# Designing a nanobody against a CoA-binding protein

The starting design is a nanobody that sits on a loop and the adjoining helix of a CoA-binding protein from a Crocinitomicaceae bacterium. Every structure and outcome here is a prediction model's view of the interface, not a laboratory measurement.

Target: MNLAKKNTVLVLGASPNFNRYSYRAVTELNQQNYDVTAVGRRNGDINGIKIHQTIPTAQYDIITVYLNVQNQRLYEQKLIQLKPKRIILNPGAENPSFEKLAHKNGIEVIVACSLVMLSLRNFELKL

Starting nanobody: QVQLQESGGGLVQAGGSLRLSCAASGTISLIDSVGWYRQAPGKERELVAGILSSGGTHYADSVKSRFTISRDNAKNTVYLQMNSLKPEDTAVYYCAAILIFREEPSYWGQGTQVTVSS

Backbone model:
Amino acid sequence: MNLAKKNTVLVLGASPNFNRYSYRAVTELNQQNYDVTAVGRRNGDINGIKIHQTIPTAQYDIITVYLNVQNQRLYEQKLIQLKPKRIILNPGAENPSFEKLAHKNGIEVIVACSLVMLSLRNFELKL
Amino acid sequence: QVQLQESGGGLVQAGGSLRLSCAASGTISLIDSVGWYRQAPGKERELVAGILSSGGTHYADSVKSRFTISRDNAKNTVYLQMNSLKPEDTAVYYCAAILIFREEPSYWGQGTQVTVSS
Repeated sequence: MNLAKKNTVLVLGASPNFNRYSYRAVTELNQQNYDVTAVGRRNGDINGIKIHQTIPTAQYDIITVYLNVQNQRLYEQKLIQLKPKRIILNPGAENPSFEKLAHKNGIEVIVACSLVMLSLRNFELKL
Repeated sequence: QVQLQESGGGLVQAGGSLRLSCAASGTISLIDSVGWYRQAPGKERELVAGILSSGGTHYADSVKSRFTISRDNAKNTVYLQMNSLKPEDTAVYYCAAILIFREEPSYWGQGTQVTVSS
């Protein structure tokens, strides 16, 4: 049996607040054995995964975004520079102008709920 | 609809232990997480511990290492084991359910009193 390639996932807009979708996403990604990096405005940790306040230099296969459009502005150029295979804009993070920009740069952008994709085991579908 | 029933509260001396239970019934398939909250007189309700359906746990700093949250799926019951209790832990303890489509508790139990005497 061939070992599957481990995907690296950046959760942008992570929150240390247990109630938030991004907290749940970091937890579920970790439990499904993804290599998870969490980035958000507040310091903290999510079950041992540190929340960074700036995006660490690394290659990310998937970036899932939990930021509204206004807060996404700070990251749009960096996200293009990182050139992930896929960016997921979760509900409330829809950003048509960024979607166009990312597509022009060869980056797949989808608008979807990451928690639903993780529950259905199709988070990496056609990646 | 979800119903939550707490039990296990009571009076205990400082340094003692209690185990709270939160039994869930109704449309429990929609529950994403259960949290234990507490409210002392004159204070705001605060999250003490939580457990996700995926198994991830969370603890407030004030209770880390002393409290343990766990789940028995066969009984649809979430437990809060409270050890090394302090007078500062005196409060009404509530369990709350957060649905998969919400970022705030949708259902609350009636609460159970925990009193820690010195």

Numbering runs sequentially along each chain, and residues belong to the nanobody unless marked as the target's.

Ser33, Leu47, Leu52, His58 and Ile98 gather around target Phe18, while Tyr37 hydrogen-bonds to target Asn19. Asp32 forms a salt bridge with target Arg24, and Glu103 forms another with target Arg20. Each variant is made from, and compared with, the best design so far, called the reference.

## 1. Positions 98 and 102

What happens in CDR3 with threonine in place of Ile98 and lysine in place of Arg102? The variant is a better predicted binder and becomes the reference. Ile98 lies against target Phe18 and Asn19, whereas threonine hydrogen-bonds to that asparagine, plausibly suiting its polar character. Lysine keeps the backbone hydrogen bonds to target Tyr21 and Arg24. Either substitution could be responsible.

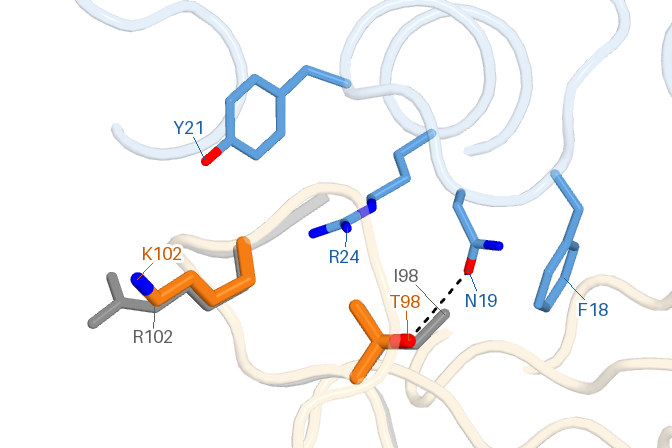
Substitutions to Thr98 and Lys102, with old side chains gray, new ones orange, and target Phe18, Asn19, Tyr21 and Arg24 blue. Dashes in these pictures mark polar contacts in a single prediction; only those that persist from model to model count as bonds in the text.

## 2. Positions 52 and 100

How about phenylalanine in place of Leu52 in CDR2 and proline in place of Ile100 in CDR3? This variant scores far below the reference. Leu52 rests against target Phe18, Arg24 and Thr27, and Ile100 makes a backbone hydrogen bond to that arginine. The variant cannot be placed reliably, so crowding by the aromatic ring and loop strain from proline remain guesses.

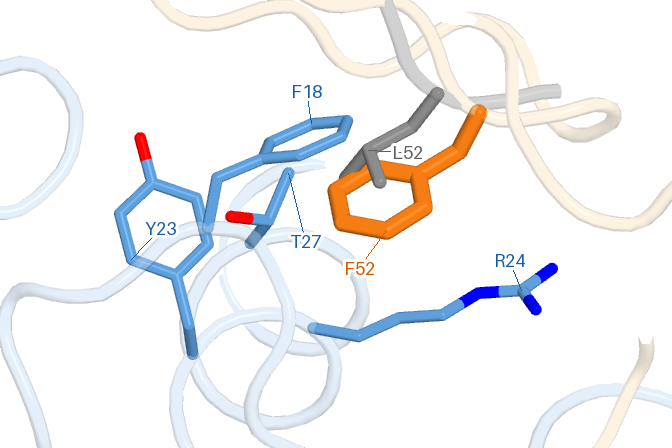
Phenylalanine in place of Leu52, with target Phe18, Tyr23, Arg24 and Thr27.

## 3. Positions 55 and 100

What follows from histidine in place of Gly55 in CDR2 and glutamine in place of Ile100? The pair is predicted to be severely damaging. Histidine, like glycine, only grazes target Gln31. Gln100 loses the backbone bond and merely brushes target Tyr21 and Arg24, suggesting that a side-chain change can displace a backbone.

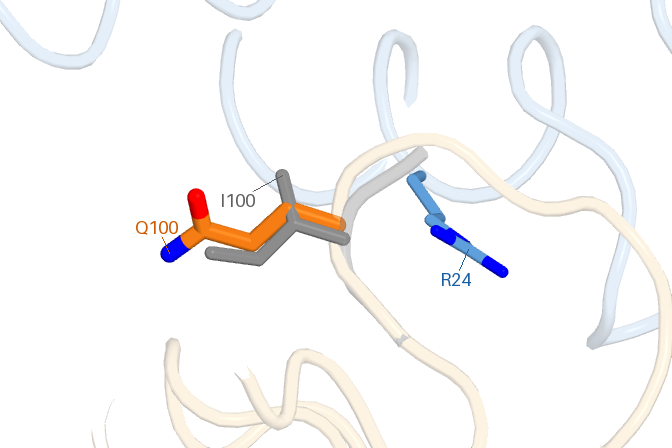
Glutamine in place of Ile100, with target Arg24.

## 4. Positions 50 and 56

How does CDR2 respond to aspartate in place of Gly50 and leucine in place of Gly56? By the model, the variant is far less likely to bind. Gly50 lightly touches target Phe18, and Gly56 skims target Thr27 and Gln31. No dependable complex emerges afterward, perhaps because these larger side chains lack room.

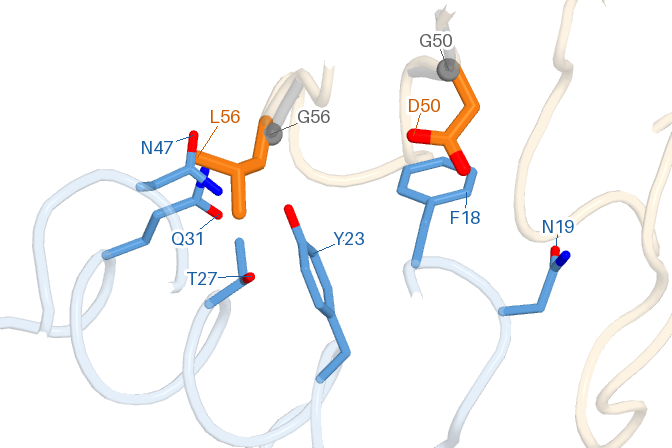
Substitutions to Asp50 and Leu56, overlaid on the reference pose near target Phe18, Thr27 and Gln31.

## 5. Positions 50 and 56

And if aspartate in place of Gly50 comes with arginine in place of Gly56? This is computed to be strongly unfavorable too, and the binding geometry is again uncertain. Suspicion falls on the shared aspartate, which could bury a charge beside target Phe18, although both replacements for Gly56 are also bulky.

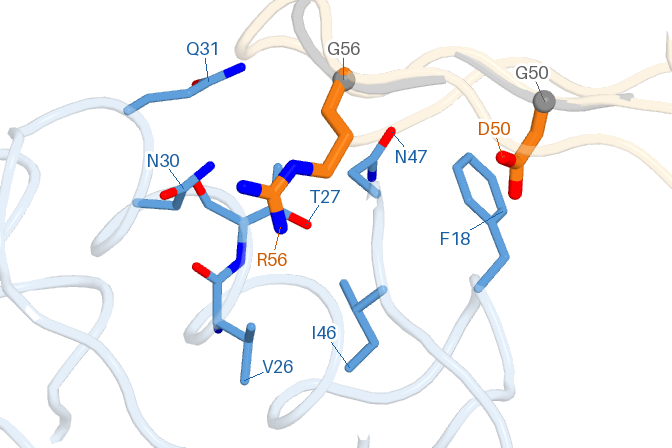
Substitutions to Asp50 and Arg56, overlaid on the reference pose near target Phe18, Gln31 and Asn47.

## 6. Positions 50 and 54

What about leucine in place of Gly50 and tyrosine in place of Ser54, both in CDR2? The result is a much poorer predicted binder. Ser54's backbone hydrogen bond to target Gln31 cannot be followed into this unsettled complex. Leucine is uncharged, so size alone may matter beside target Phe18, though tyrosine could share the blame.

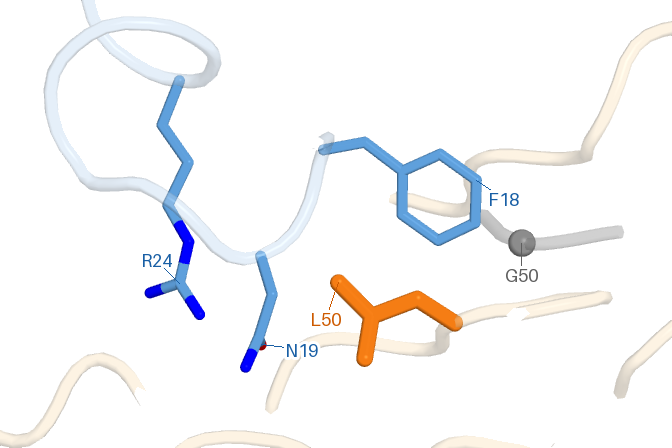
Leucine in place of Gly50, with target Phe18, Asn19 and Arg24.

## 7. Positions 32 and 55

What comes of serine in place of Asp32 in CDR1 and phenylalanine in place of Gly55? The pair is predicted to be tolerated, scoring about level with the reference, which stays. Packing and a salt bridge with target Arg24 give way to a hydrogen bond, so the bridge appears dispensable. Position 55 still hardly meets target Gln31, despite its new ring.

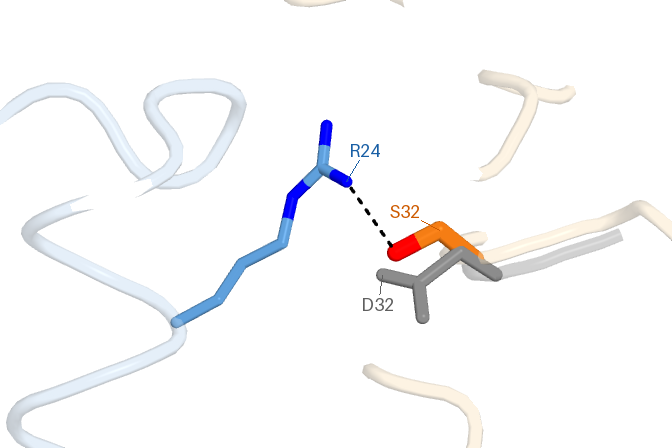
Serine in place of Asp32, with target Arg24.

## 8. Positions 100 and 103

How does CDR3 fare with tyrosine in place of Ile100 and leucine in place of Glu103? The variant scores far below the reference. Besides its salt bridge, Glu103 lies against target Arg20 and Tyr21 and hydrogen-bonds to the latter's backbone. Leucine's side chain can make neither polar interaction, a plausible cause, though no trustworthy structure confirms it.

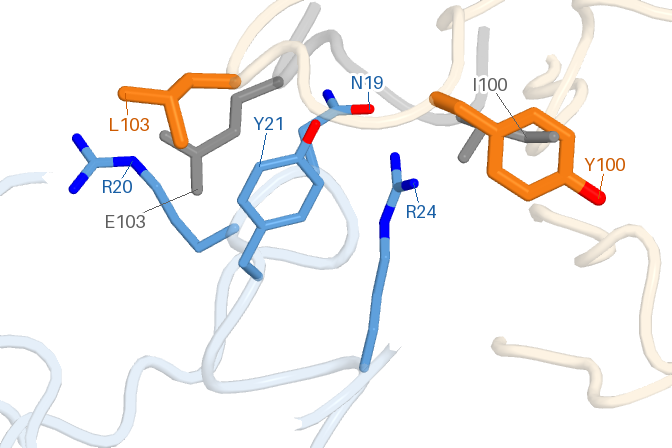
Substitutions to Tyr100 and Leu103, with target Asn19, Arg20, Tyr21 and Arg24.

## 9. Positions 32 and 34

What do alanine in place of Asp32 and isoleucine in place of Val34 do in CDR1? Together they are predicted to be advantageous, and both are carried forward. Alanine gives up the salt bridge and scarcely reaches target Arg24, while isoleucine, like valine, just brushes target Phe18. These contacts do not explain the gain.

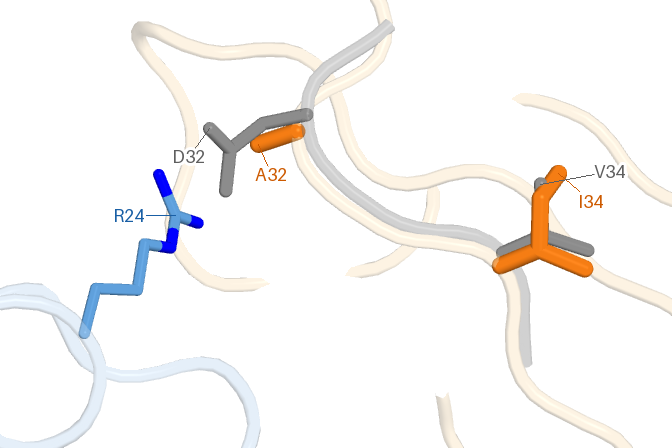
Substitutions to Ala32 and Ile34, with target Arg24.

## 10. Positions 98 and 100

What should we expect from aspartate in place of Thr98 and tyrosine in place of Ile100? They are computed to be highly unfavorable. The original residues hydrogen-bond to target Asn19 and Arg24, respectively, but the new contacts cannot be assigned. Aspartate may be costly to strip of water at the interface.

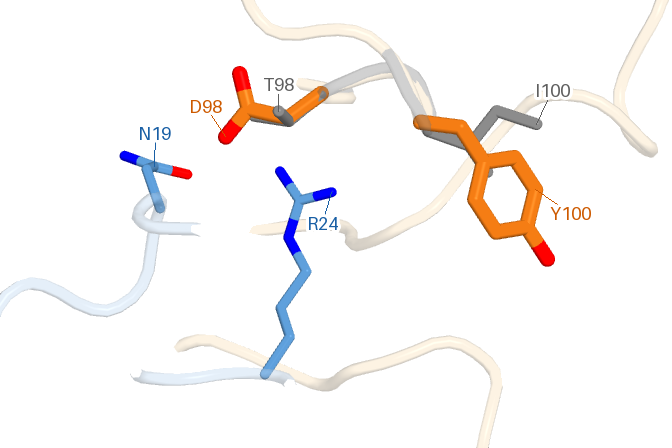
Substitutions to Asp98 and Tyr100, overlaid on the reference pose near target Asn19 and Arg24.

## 11. Positions 52 and 98

Where do phenylalanine in place of Leu52 and lysine in place of Thr98 lead? They give a far poorer predicted binder, with no reliable placement. The rigid ring may not fit where leucine meets target Phe18, and lysine may be too long to reproduce threonine's bond to target Asn19.

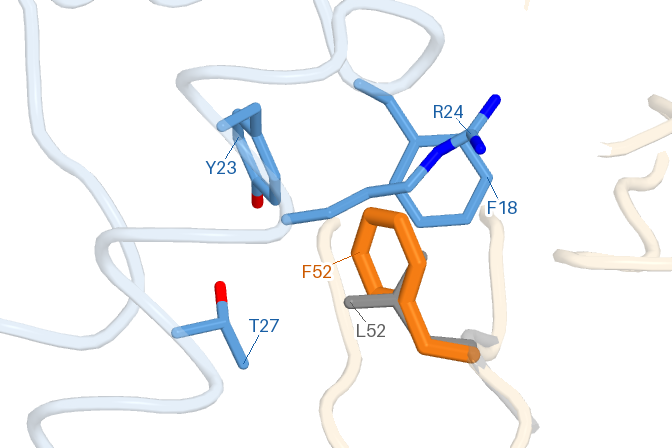
Phenylalanine in place of Leu52, overlaid on the reference pose near target Phe18, Arg24 and Thr27.

## 12. Positions 56 and 103

What of isoleucine in place of Gly56 and tyrosine in place of Glu103? Binding becomes much less likely, by the model, which settles on no clear arrangement. Gly56 now skirts target Phe18, Thr27, Gln31 and Asn47, where a branched side chain could be crowded. Tyrosine also lacks the charge that pairs with target Arg20.

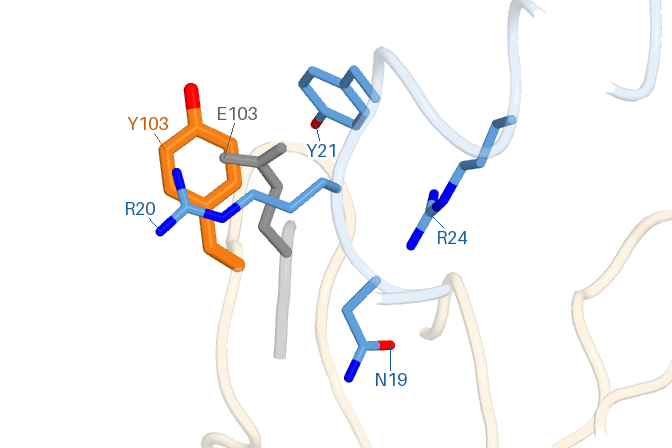
Tyrosine in place of Glu103, with target Asn19, Arg20, Tyr21 and Arg24.

## 13. Positions 52 and 98

How do arginine in place of Leu52 and serine in place of Thr98 compare with the reference? They score far below it. Arginine keeps touching target Phe18 and bonds to its backbone, but loses target Thr27 and brings positive charge close to target Arg24. Serine drops the hydrogen bond to target Asn19. Repulsion and the lost bond may both contribute.

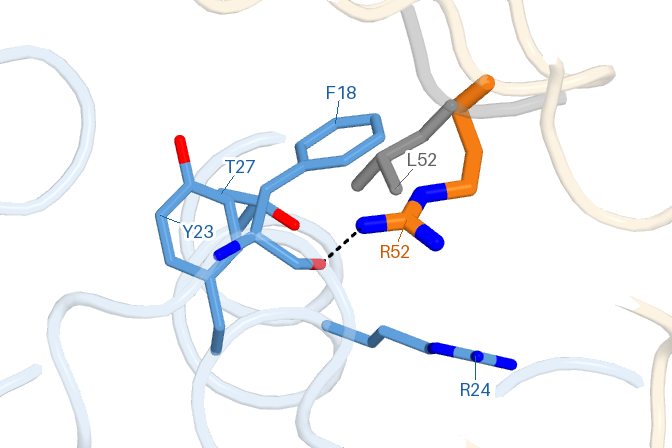
Arginine in place of Leu52, with target Phe18, Tyr23, Arg24 and Thr27.

## 14. Positions 101 and 103

What if CDR3 carries leucine in place of Phe101 and lysine in place of Glu103? The predicted damage is large. Phe101 makes a backbone hydrogen bond to target Tyr21, which leucine could in principle keep, whereas lysine would face target Arg20 with a like charge. With the variant's position unresolved, that repulsion is an inference.

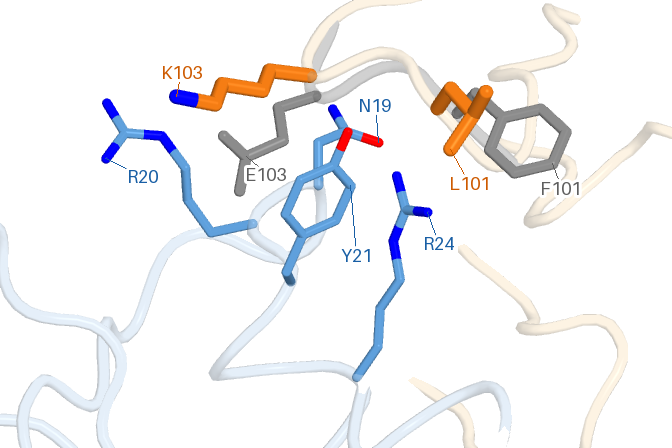
Substitutions to Leu101 and Lys103, with target Asn19, Arg20, Tyr21 and Arg24.

## 15. Positions 51 and 103

And tryptophan in place of Ile51 in CDR2, with arginine in place of Glu103? This variant is a much poorer predicted binder, and its contacts are uncertain. Ile51 has only marginal contact with target Phe18, so tryptophan might disturb the nanobody itself. Arginine again reverses the charge opposite target Arg20.

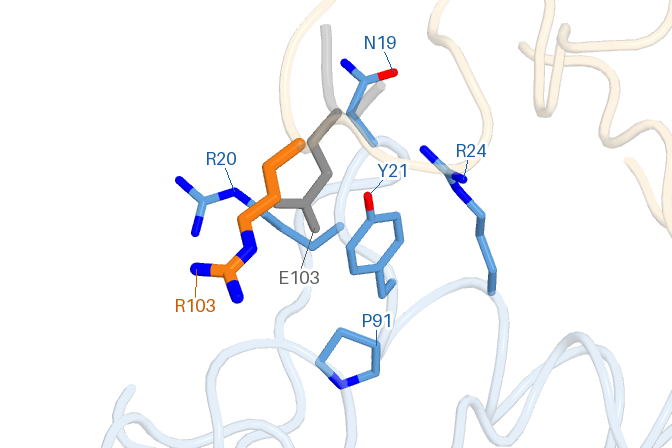
Arginine in place of Glu103, with target residues including Arg20, Tyr21 and Arg24.

## 16. Positions 56 and 100

What results from serine in place of Gly56 and tyrosine in place of Ile100? The variant scores about the same, and the reference is unchanged. Serine turns a glancing contact with target Asn47 into a hydrogen bond, and tyrosine preserves the backbone bond to target Arg24. This suggests that Leu103 and Asp98, tyrosine's earlier partners, drove the losses in variants 8 and 10.

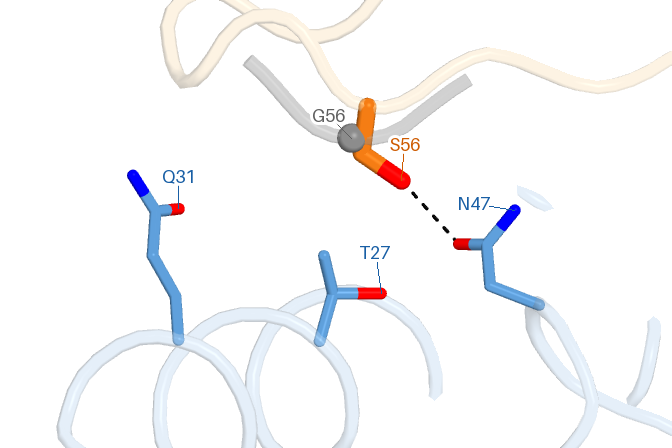
Serine in place of Gly56, with target Thr27, Gln31 and Asn47.

## 17. Positions 52 and 54

How does CDR2 take methionine in place of Leu52 and threonine in place of Ser54? The pair is computed to be favorable and joins the reference. Methionine retains leucine's contacts with target Phe18, Arg24 and Thr27, perhaps fitting more easily because it is flexible. Threonine keeps the backbone bond to target Gln31 and adds a hydrogen bond to target Glu28. The credit cannot be divided.

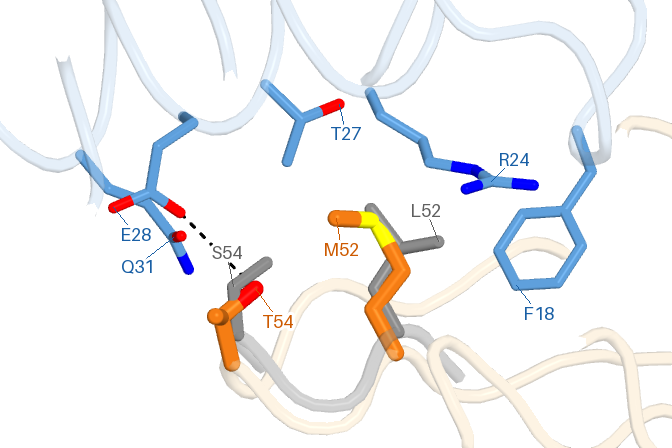
Substitutions to Met52 and Thr54, with target Phe18, Arg24, Thr27, Glu28 and Gln31.

## 18. Positions 54 and 100

What happens with serine in place of Thr54 and proline in place of Ile100? The variant scores below the reference. Serine keeps threonine's bonds and adds another to target Gln31, and proline retains the backbone bond to target Arg24. Elsewhere, Phe101 gains contact with target Val116, while Thr57 loses its backbone bond to target Asn47. The local contacts do not explain the decline, though the nanobody may have shifted.

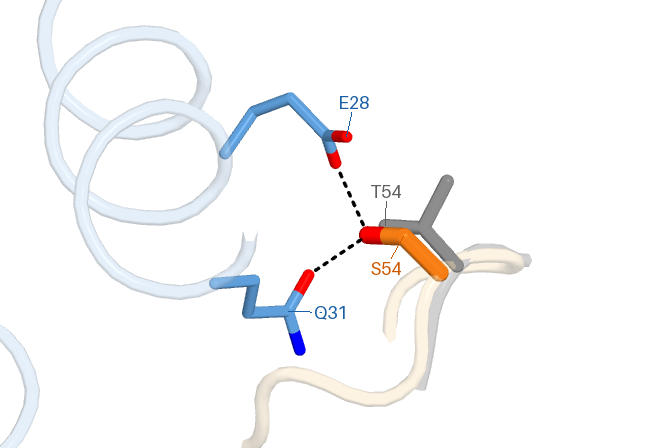
Serine in place of Thr54, with target Glu28 and Gln31.

## What the predictions favor

Variant 17 is the best overall, a far better predicted binder than the start, with a confidently modelled interface. It carries Ala32, Ile34, Met52, Thr54, Thr98 and Lys102.

Final nanobody: QVQLQESGGGLVQAGGSLRLSCAASGTISLIASIGWYRQAPGKERELVAGIMSTGGTHYADSVKSRFTISRDNAKNTVYLQMNSLKPEDTAVYYCAATLIFKEEPSYWGQGTQVTVSS

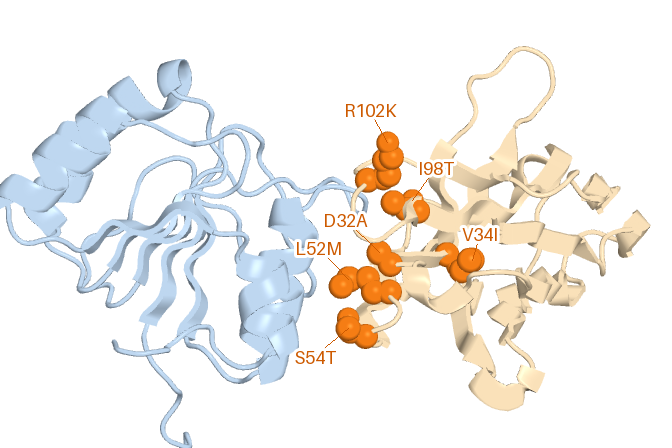
The final complex, with the target pale blue, the nanobody pale orange and side chains that differ from the start as orange spheres.

The predictions favor surrounding target Phe18 with Ser33, Leu47, His58 and a flexible, nonpolar residue at 52. Polar partners border this patch: Tyr37 and Thr98 for target Asn19, Thr54 for target Glu28, and the acidic Glu103 for target Arg20. Positions 100 to 102 hold target Tyr21 and Arg24 through backbone bonds, so loop shape probably matters there, and position 32 needs no negative charge.

Because substitutions come in pairs, the warnings are inferences. The predictions favor keeping glycine at 50 and a small residue at 56, while avoiding phenylalanine or arginine at 52, charge at 98, proline or glutamine at 100, and loss of the acid at 103.